# A minibinder against a PqqD family protein

The target was a PqqD family protein from Thermoprotei, possibly a single domain of it.

Target sequence: MSYAELKSKKFTHKGEETGATEDTFYVTDENQVTYEMSAAVYYIWKVSDGTKSLEEIVKQASEELNIPVNELEEPIAMIITKLLESNLLAEVK

Starting design, a minibinder of 89 residues: MKKKEFLKKYRKKLRKAWKKSRKAYKKTIKEFFEKSGLPGLPRAIIRKVDGDGDGEYEEAFEDFKELDISAIRFIVAAYLYIMEERLEQ

Predicted structure:
Amino acid sequence: MSYAELKSKKFTHKGEETGATEDTFYVTDENQVTYEMSAAVYYIWKVSDGTKSLEEIVKQASEELNIPVNELEEPIAMIITKLLESNLLAEVK
Amino acid sequence: MKKKEFLKKYRKKLRKAWKKSRKAYKKTIKEFFEKSGLPGLPRAIIRKVDGDGDGEYEEAFEDFKELDISAIRFIVAAYLYIMEERLEQ
Repeated sequence: MSYAELKSKKFTHKGEETGATEDTFYVTDENQVTYEMSAAVYYIWKVSDGTKSLEEIVKQASEELNIPVNELEEPIAMIITKLLESNLLAEVK
Repeated sequence: MKKKEFLKKYRKKLRKAWKKSRKAYKKTIKEFFEKSGLPGLPRAIIRKVDGDGDGEYEEAFEDFKELDISAIRFIVAAYLYIMEERLEQ
């Protein structure tokens, strides 16, 4: 899904952090399936705490990473989409 | 050089390289990963950990086409941010 389709929606992470190595993060879902995430994926999963729209997540990332908002919109939307597909994020209604 | 100082150094180098050219940015990324001992280009990866040996459930962003430069910039910046944050804990 594109940034425009997701912009106003809020997302919350699902699963529990169950470990990490130097550059890899592990989250285990309700079905006891463990997923391995790189740091960028984990960053988005972690900041998606149910209180922020995608637009707000992108603004936070822009401030923390010092990257203009317009350069983050589609990369972050892509990661959100993949996390939704893996059931590691859910939309908050 | 301590890990924290190494990460801060490369955050600054990458920012300067981005302003200079896309070629300089990619070159600086390769240098960073070579010196950090990490493989190749940065990636955004999510995959199931294969608990039963079935590699077919290892899902990377394999349908994730070759990343454009903005995606690479985000991936590297997020990596540095998370690593630096962990070192402050």

Every binding outcome here is a prediction, drawn from complexes that were modeled rather than measured.

The design sat on the target in two ways. Its strand 1 paired with a target strand, making backbone hydrogen bonds to the target's Thr34, Glu36 and Ser38. Its helix 3 lay across the target's helices, with binder Phe74 among hydrophobic side chains, and reached the target loop around Glu22. Each round tested substitutions on the incumbent, the best design so far.

## Strand 1, helix 3 and nearby loops

Round 1 tried Arg43Trp + Ala77Pro, and the variant was predicted to bind far worse. Binder Arg43, in strand 1, had hydrogen-bonded through its backbone to target Ser38, while Ala77, in helix 3, had rested on target Leu65. The variant had no reliable placement. Proline cannot donate a backbone hydrogen bond and may have distorted the helix, though the tryptophan could share the blame.

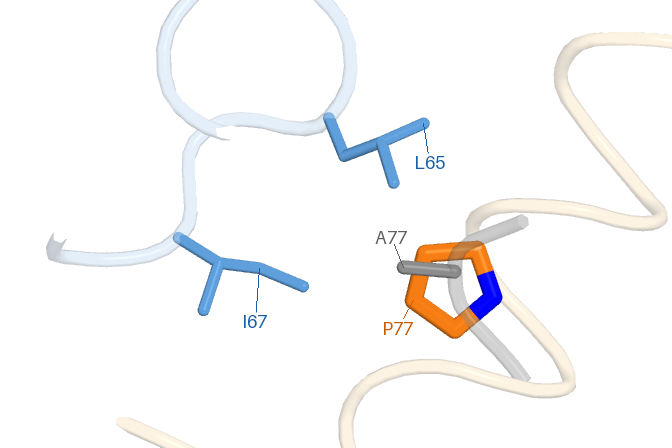
Ala77Pro beside target Leu65 and Ile67, with the old side chain gray, the new one orange and target residues blue. Throughout, dashed lines are the polar contacts of just the one model drawn; a bond that most other predictions lack is treated as absent in the text.

Round 2 made Leu38Phe + Phe61Tyr + Arg86Leu, which greatly weakened the predicted interaction. The first two sites were binder loop residues that only grazed the target. Arg86, in helix 3, had lain on target Phe25 and hydrogen-bonded to the backbone of target Thr21 and Glu22. Leucine's side chain cannot make such bonds, a plausible cost, but no dependable complex emerged to check.

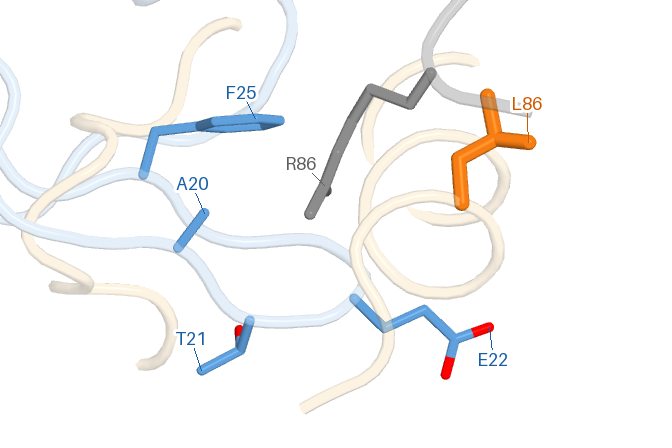
Arg86Leu, overlaid on the earlier pose, near target Thr21, Glu22 and Phe25.

In round 3, given Ala44Ile + Glu58Phe, predicted binding stayed about level. In strand 1, the larger isoleucine turned a glancing touch on target Ile79 into packing, and binder Leu38 also settled against target Glu22. Position 58, in strand 2, had no lasting target contact either way. The extra packing brought no net benefit, and the starting design stayed.

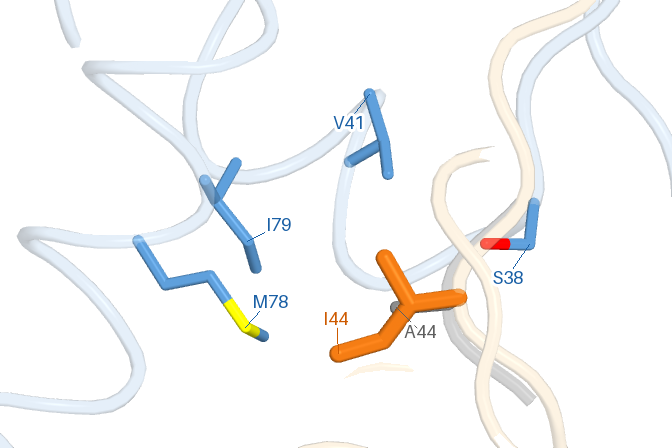
Ala44Ile with target Ser38, Val41, Met78 and Ile79.

## The hydrophobic pocket and the paired strand

Round 4 brought Ile45Leu + Phe64Leu + Phe74Leu, and the predicted verdict was much worse. Binder Phe74 had filled a pocket lined by the target's Ala40, Tyr43, Ile44, Leu65, Leu72, Ile76 and Ile79, which leucine would probably underfill. Binder Ile45 had made backbone bonds to target Ser38, and the loop residue Phe64 had only brushed target Met78. The variant could not be placed with confidence, and the causes could not be separated.

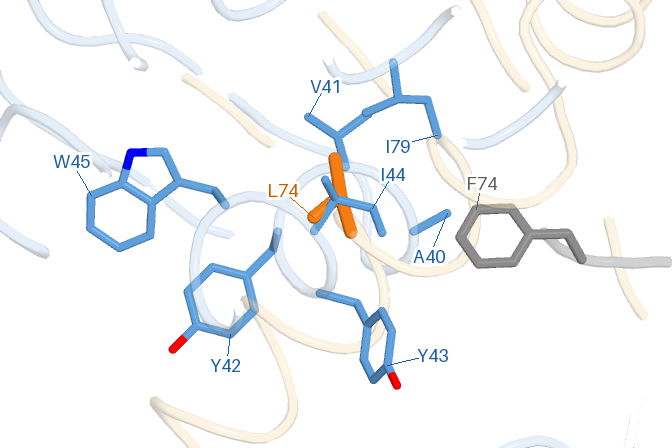
Phe74Leu, overlaid on the earlier pose, among target Ala40, Tyr43, Ile44 and Ile79.

Round 5 tested Ile45Val + Ile46Leu, a variant also predicted to bind far worse. In strand 1, Ile45 had bonded to target Ser38 and Ile46 had packed against target Tyr35 and Leu88. Valine is shorter than isoleucine, and leucine branches farther from the backbone and favors strands less. No convincing complex formed, suggesting that this strand depended on shape as well as hydrophobicity.

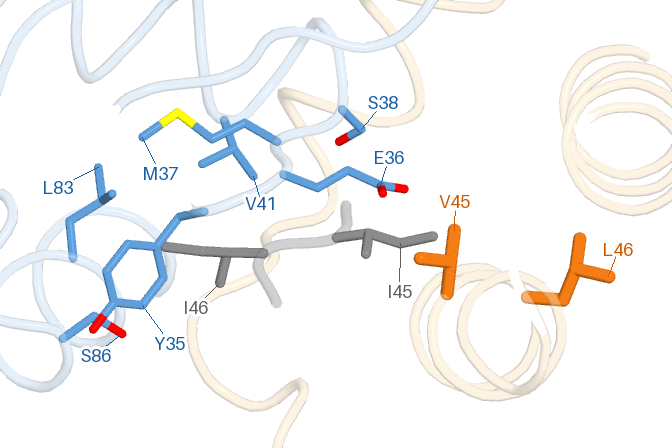
Ile45Val + Ile46Leu, overlaid on the earlier pose, near target Tyr35, Glu36 and Ser38.

Round 6 paired Arg73Ser + Phe74Trp, which sharply weakened the modeled interaction. Binder Arg73, in helix 3, had lain along target Ile67 and formed a salt bridge with target Glu71. Serine has neither the reach nor the charge for that, and tryptophan may have been too bulky for the pocket next door. The variant's position was too uncertain to tell.

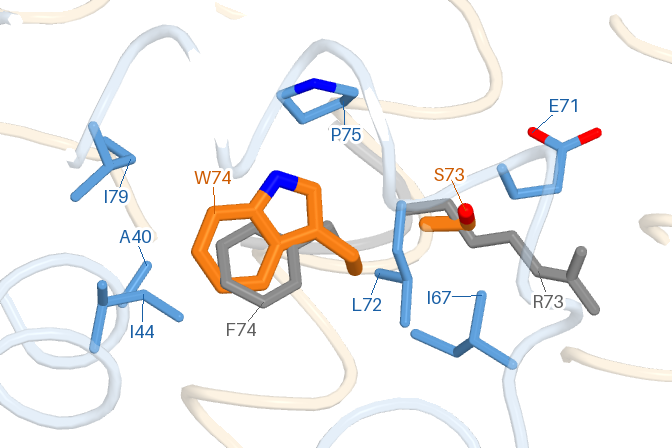
Arg73Ser + Phe74Trp with target Ile44, Ile67, Glu71 and Leu72.

In round 7, with Val49Arg + Ala78Phe, predicted binding dropped steeply. In the loop after strand 1, arginine kept valine's backbone bond to target Thr34 but lost its packing on target Tyr26 and Tyr35. In helix 3, Phe78 kept alanine's contacts with target Ala40 and Tyr43 and added target Ala61 and Leu65. Despite some gains elsewhere, binder Phe74 left target Tyr43, and binder Arg43 and Ile45 each lost a bond to target Ser38. The bulky ring may have wedged the partners out of their fit.

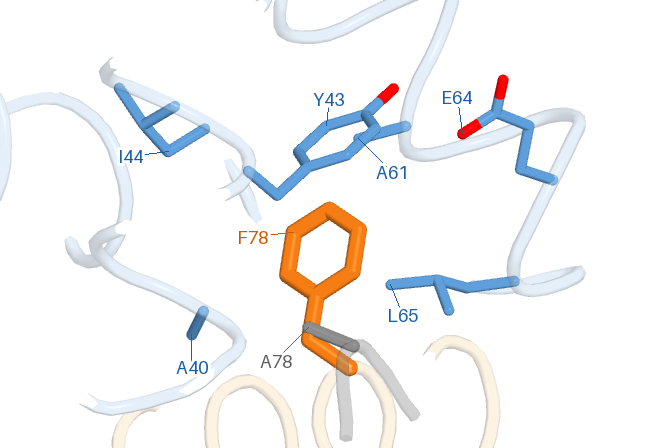
Ala78Phe with target Ala40, Tyr43, Ala61 and Leu65.

Round 8 tried Asp63Val + Ala77Ile, and the prediction came out far worse. Binder Asp63, in a loop, had no regular target contact, whereas Ala77 had sat against target Leu65. No trustworthy pose was found. Isoleucine's branch near the backbone may have crowded helix 3, or losing the aspartate may have unsettled the binder's own loop.

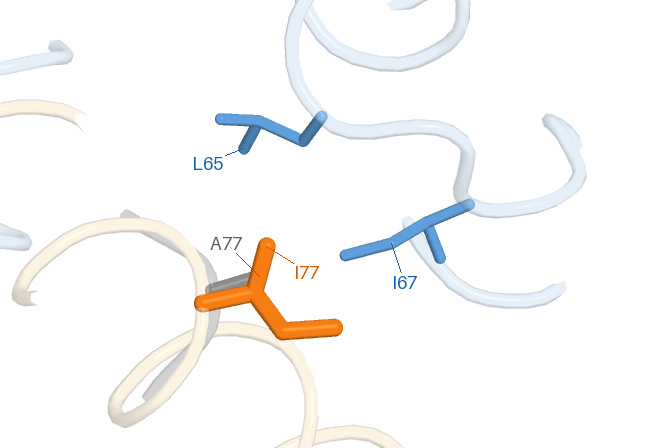
Ala77Ile beside target Leu65 and Ile67.

## Charged residues and the rim

Round 9 made Arg43Glu + Arg47Lys, giving a variant predicted to bind much worse. In strand 1, Arg47 had met target Glu36 through backbone pairing, packing and a salt bridge. Lysine keeps the charge but lacks arginine's flat, multiply bonding tip. Glutamate at binder position 43, whose backbone had bonded to target Ser38, reversed a charge near an acidic target. Either might explain why no credible complex appeared.

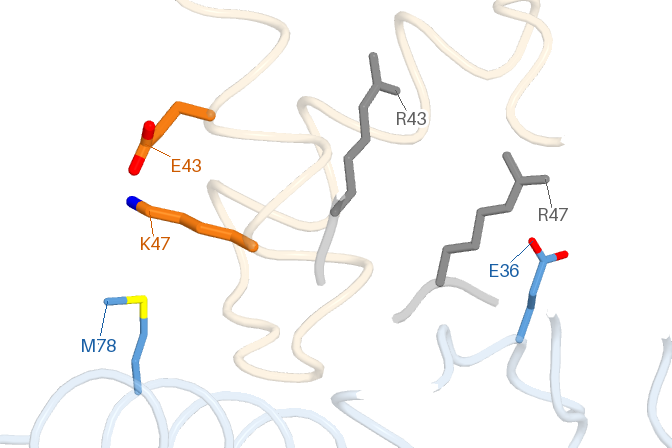
Arg43Glu + Arg47Lys, overlaid on the earlier pose, with target Glu36 and Met78.

Round 10 tested Phe61Met + Arg73Glu, which severely weakened the predicted interaction. The binder's loop residue Phe61 had only skimmed target Ile79 and Lys82. Glutamate at binder position 73 would swap the salt bridge to target Glu71 for a meeting of like charges. That seemed the likelier cause, although the variant had no secure placement.

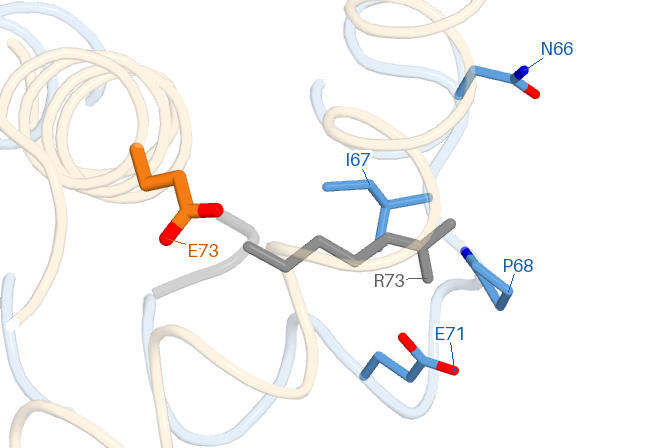
Arg73Glu, overlaid on the earlier pose, near target Ile67 and Glu71.

In round 11, given Arg43Gln + Phe61Asn, predicted binding fell. Binder Gln43 kept the bond to target Ser38, as a backbone interaction can, while Asn61 lost the phenylalanine's faint touches on the target. These small differences did not explain the decline. The starting design was still the incumbent.

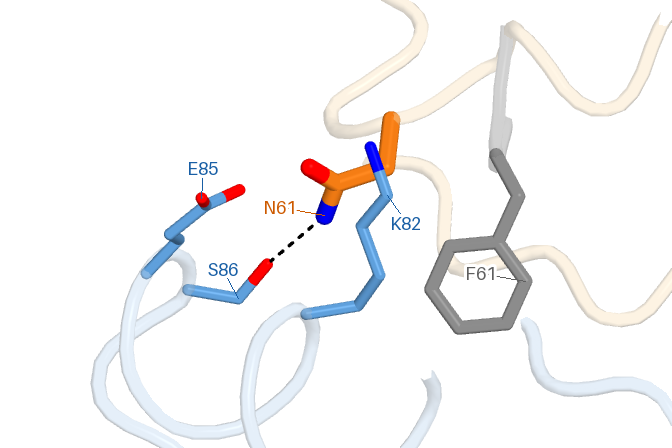
Phe61Asn, with the old binder overlaid on the new pose, near target Lys82, Glu85 and Ser86.

Round 12 brought Arg15Lys + Ala71Met, and the predicted verdict was better. In helix 3, alanine had reached only target Pro75, whereas methionine also packed on target Met78. Its long, flexible side chain plausibly covered more of this nonpolar patch. In helix 1, Lys15 just grazed target Asn66, where arginine had made no lasting contact. Neither was tested alone, and both went into the new incumbent.

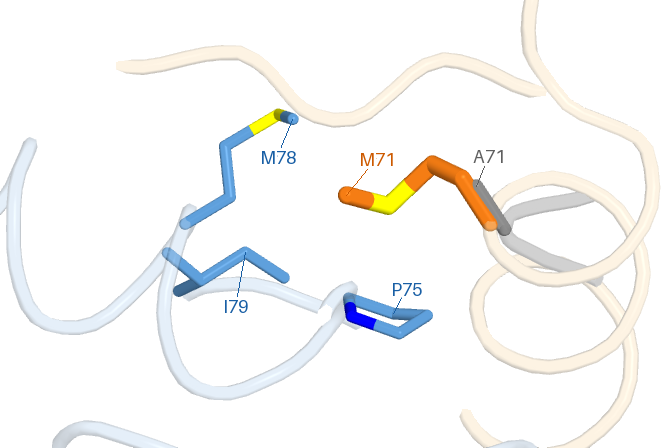
Ala71Met with target Pro75, Met78 and Ile79.

## The loop leading into strand 1

Round 13 tried Leu38Ala + Ile46Leu, and this variant was predicted to bind far worse. In the incumbent, the loop residue Leu38 had no consistent target contact, while Ile46 packed on target Val41, Lys82 and Leu83. As in round 5, a variant with Ile46Leu could not be placed reliably. The repeat pointed toward a need for isoleucine's shape, without isolating it.

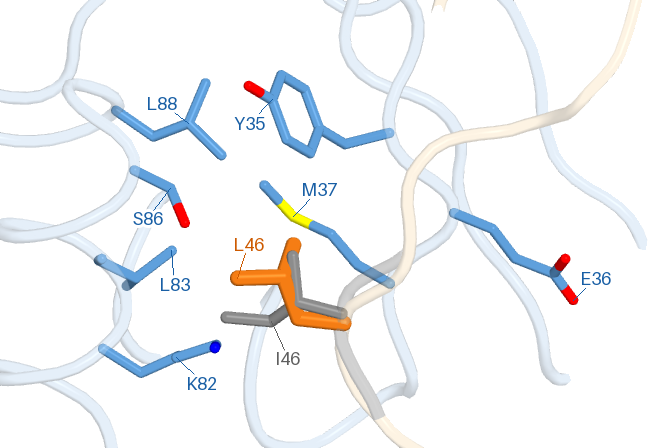
Ile46Leu with target Tyr35, Lys82, Leu83 and Leu88.

Round 14 combined Gly40Asn + Ala44Ile + Ala77Met, which strengthened the predicted interaction. Binder Gly40 had made no steady contact, but asparagine packed on target Asp23, bonded to it through the backbone and hydrogen-bonded to target Thr24. A small polar amide suits such a polar loop. Binder Ile44, like the alanine before it, touched the target only lightly. Binder Met77 packed on target Ile67 instead of Leu65, and being unbranched it may have suited the helix better than the earlier proline or isoleucine.

Elsewhere, binder Leu38, Gly55 and Tyr79 gained contacts with target Asp23, Ser86 and Glu22 respectively, while binder Val49 and Arg86 each lost one. The credit could not be divided, and all three substitutions were carried forward.

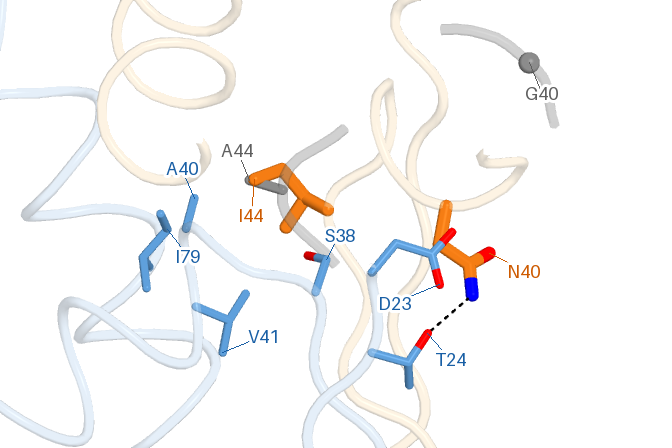
Gly40Asn + Ala44Ile, with the old binder overlaid on the new pose, near target Asp23, Thr24, Val41 and Ile79.

In round 15, with Ile44Tyr + Lys48Ile + Ser70Phe, predicted binding plunged. Binder Lys48, in strand 1, had stretched over target Val33 and Tyr35, which the shorter isoleucine might not manage. Binder Ile44 and Ser70, the latter in helix 3, had only grazed the target, but perhaps had no room for aromatic rings. Without a dependable pose, these remained guesses.

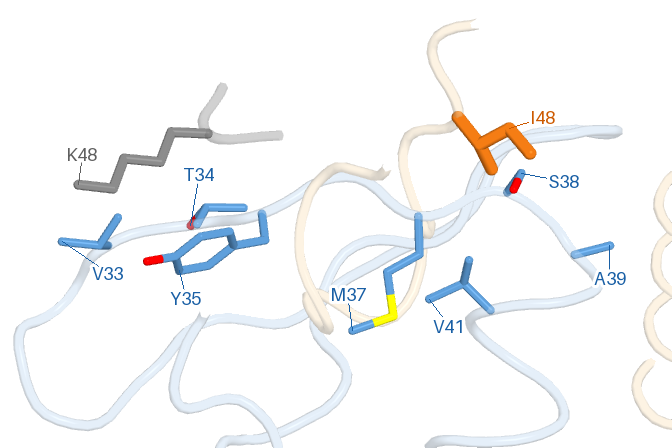
Lys48Ile, overlaid on the earlier pose, near target Val33, Thr34 and Tyr35.

## Along helix 3

Round 16 made Ser70Pro + Ile82Val, and the prediction came out better. Binder Pro70 brushed target Glu71 and Pro75 just as serine had. Binder Val82 kept isoleucine's packing on target Phe25, Tyr42 and Tyr43 but no longer reached target Ala39. The contacts did not account for the gain. Proline may have steadied the early part of the helix, or valine may have eased crowding. The pair joined the incumbent.

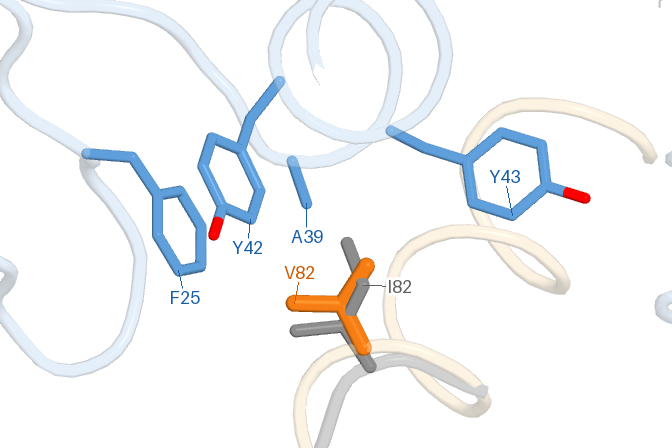
Ile82Val with target Phe25, Ala39, Tyr42 and Tyr43.

Round 17 tested Lys3Ser + Pro70Ile, a variant predicted to bind much worse. Serine in helix 1 lost the lysine's salt bridge to target Glu22, while binder Ile70 packed on target Glu71, which proline had only brushed. Binder Met1 and Val49 gained contacts, but binder Ile45 left target Glu36, and binder Tyr57 left target Met78 and Lys82. The new packing apparently could not make up for these losses.

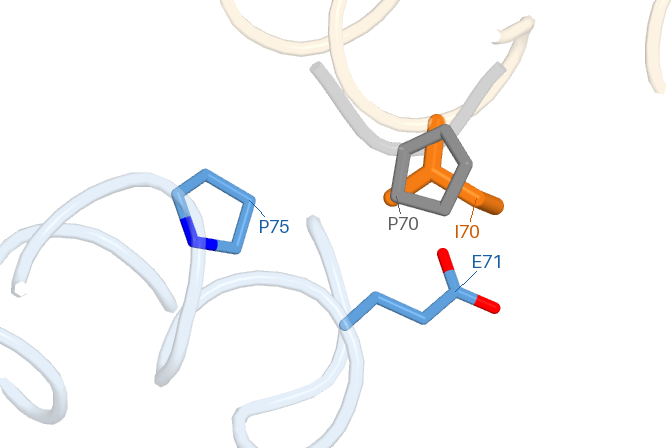
Pro70Ile with target Glu71 and Pro75.

Round 18 paired Arg73Asp + Met77Gly, which greatly weakened the predicted interaction. Binder Asp73 still touched target Ile67, but put a negative charge beside target Glu71 in place of the salt bridge. Glycine gave up methionine's packing on target Ile67 and tends to loosen helices. A few contacts appeared elsewhere and others vanished, including binder Asn40's bond to target Thr24. Both substitutions plausibly hurt, and the incumbent stayed.

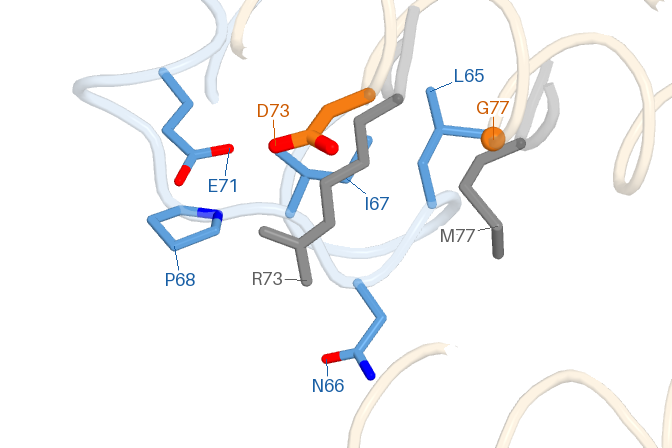
Arg73Asp + Met77Gly with target Leu65, Ile67 and Glu71.

## What the target wants

The best design came from round 16 and carried Arg15Lys + Gly40Asn + Ala44Ile + Ser70Pro + Ala71Met + Ala77Met + Ile82Val. It was predicted to bind far better than the start, with a confidently modeled interface.

Final sequence: MKKKEFLKKYRKKLKKAWKKSRKAYKKTIKEFFEKSGLPNLPRIIIRKVDGDGDGEYEEAFEDFKELDIPMIRFIVMAYLYVMEERLEQ

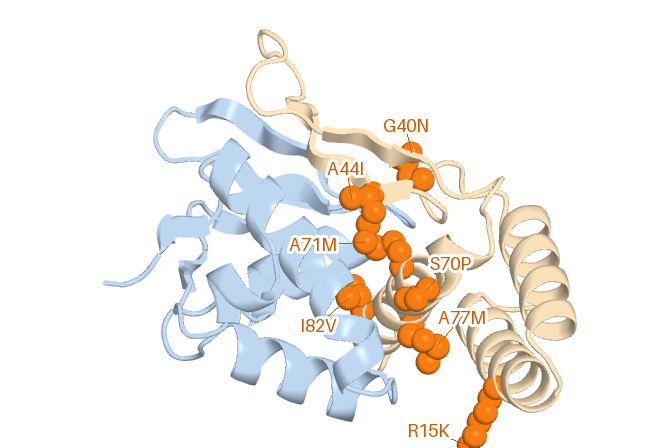
The whole final complex, with the target pale blue, the binder pale orange and side chains that differ from the start as orange spheres.

The predictions favor two anchors. One is a strand paired with target Thr34, Glu36 and Ser38, carrying binder Ile45, Ile46, Arg47, Lys48 and Val49. The other is helix 3, with binder Phe74 in the hydrophobic pocket, a small Ala78 beside it and Val82 against the target's aromatic rings.

Around these, they favor positive charges at binder positions 3, 47 and 73, facing target Glu22, Glu36 and Glu71, and binder Arg86 at the backbone of target Thr21. The improved designs also had flexible methionines at binder positions 71 and 77, proline at 70, and asparagine at 40 against target Asp23 and Thr24.

Because substitutions always came in groups, each preference is an inference. With that caution, the predictions argue against resizing binder Phe74, putting leucine at 46, adding bulk at 78, placing an acid at 73, or using proline, glycine or isoleucine at 77.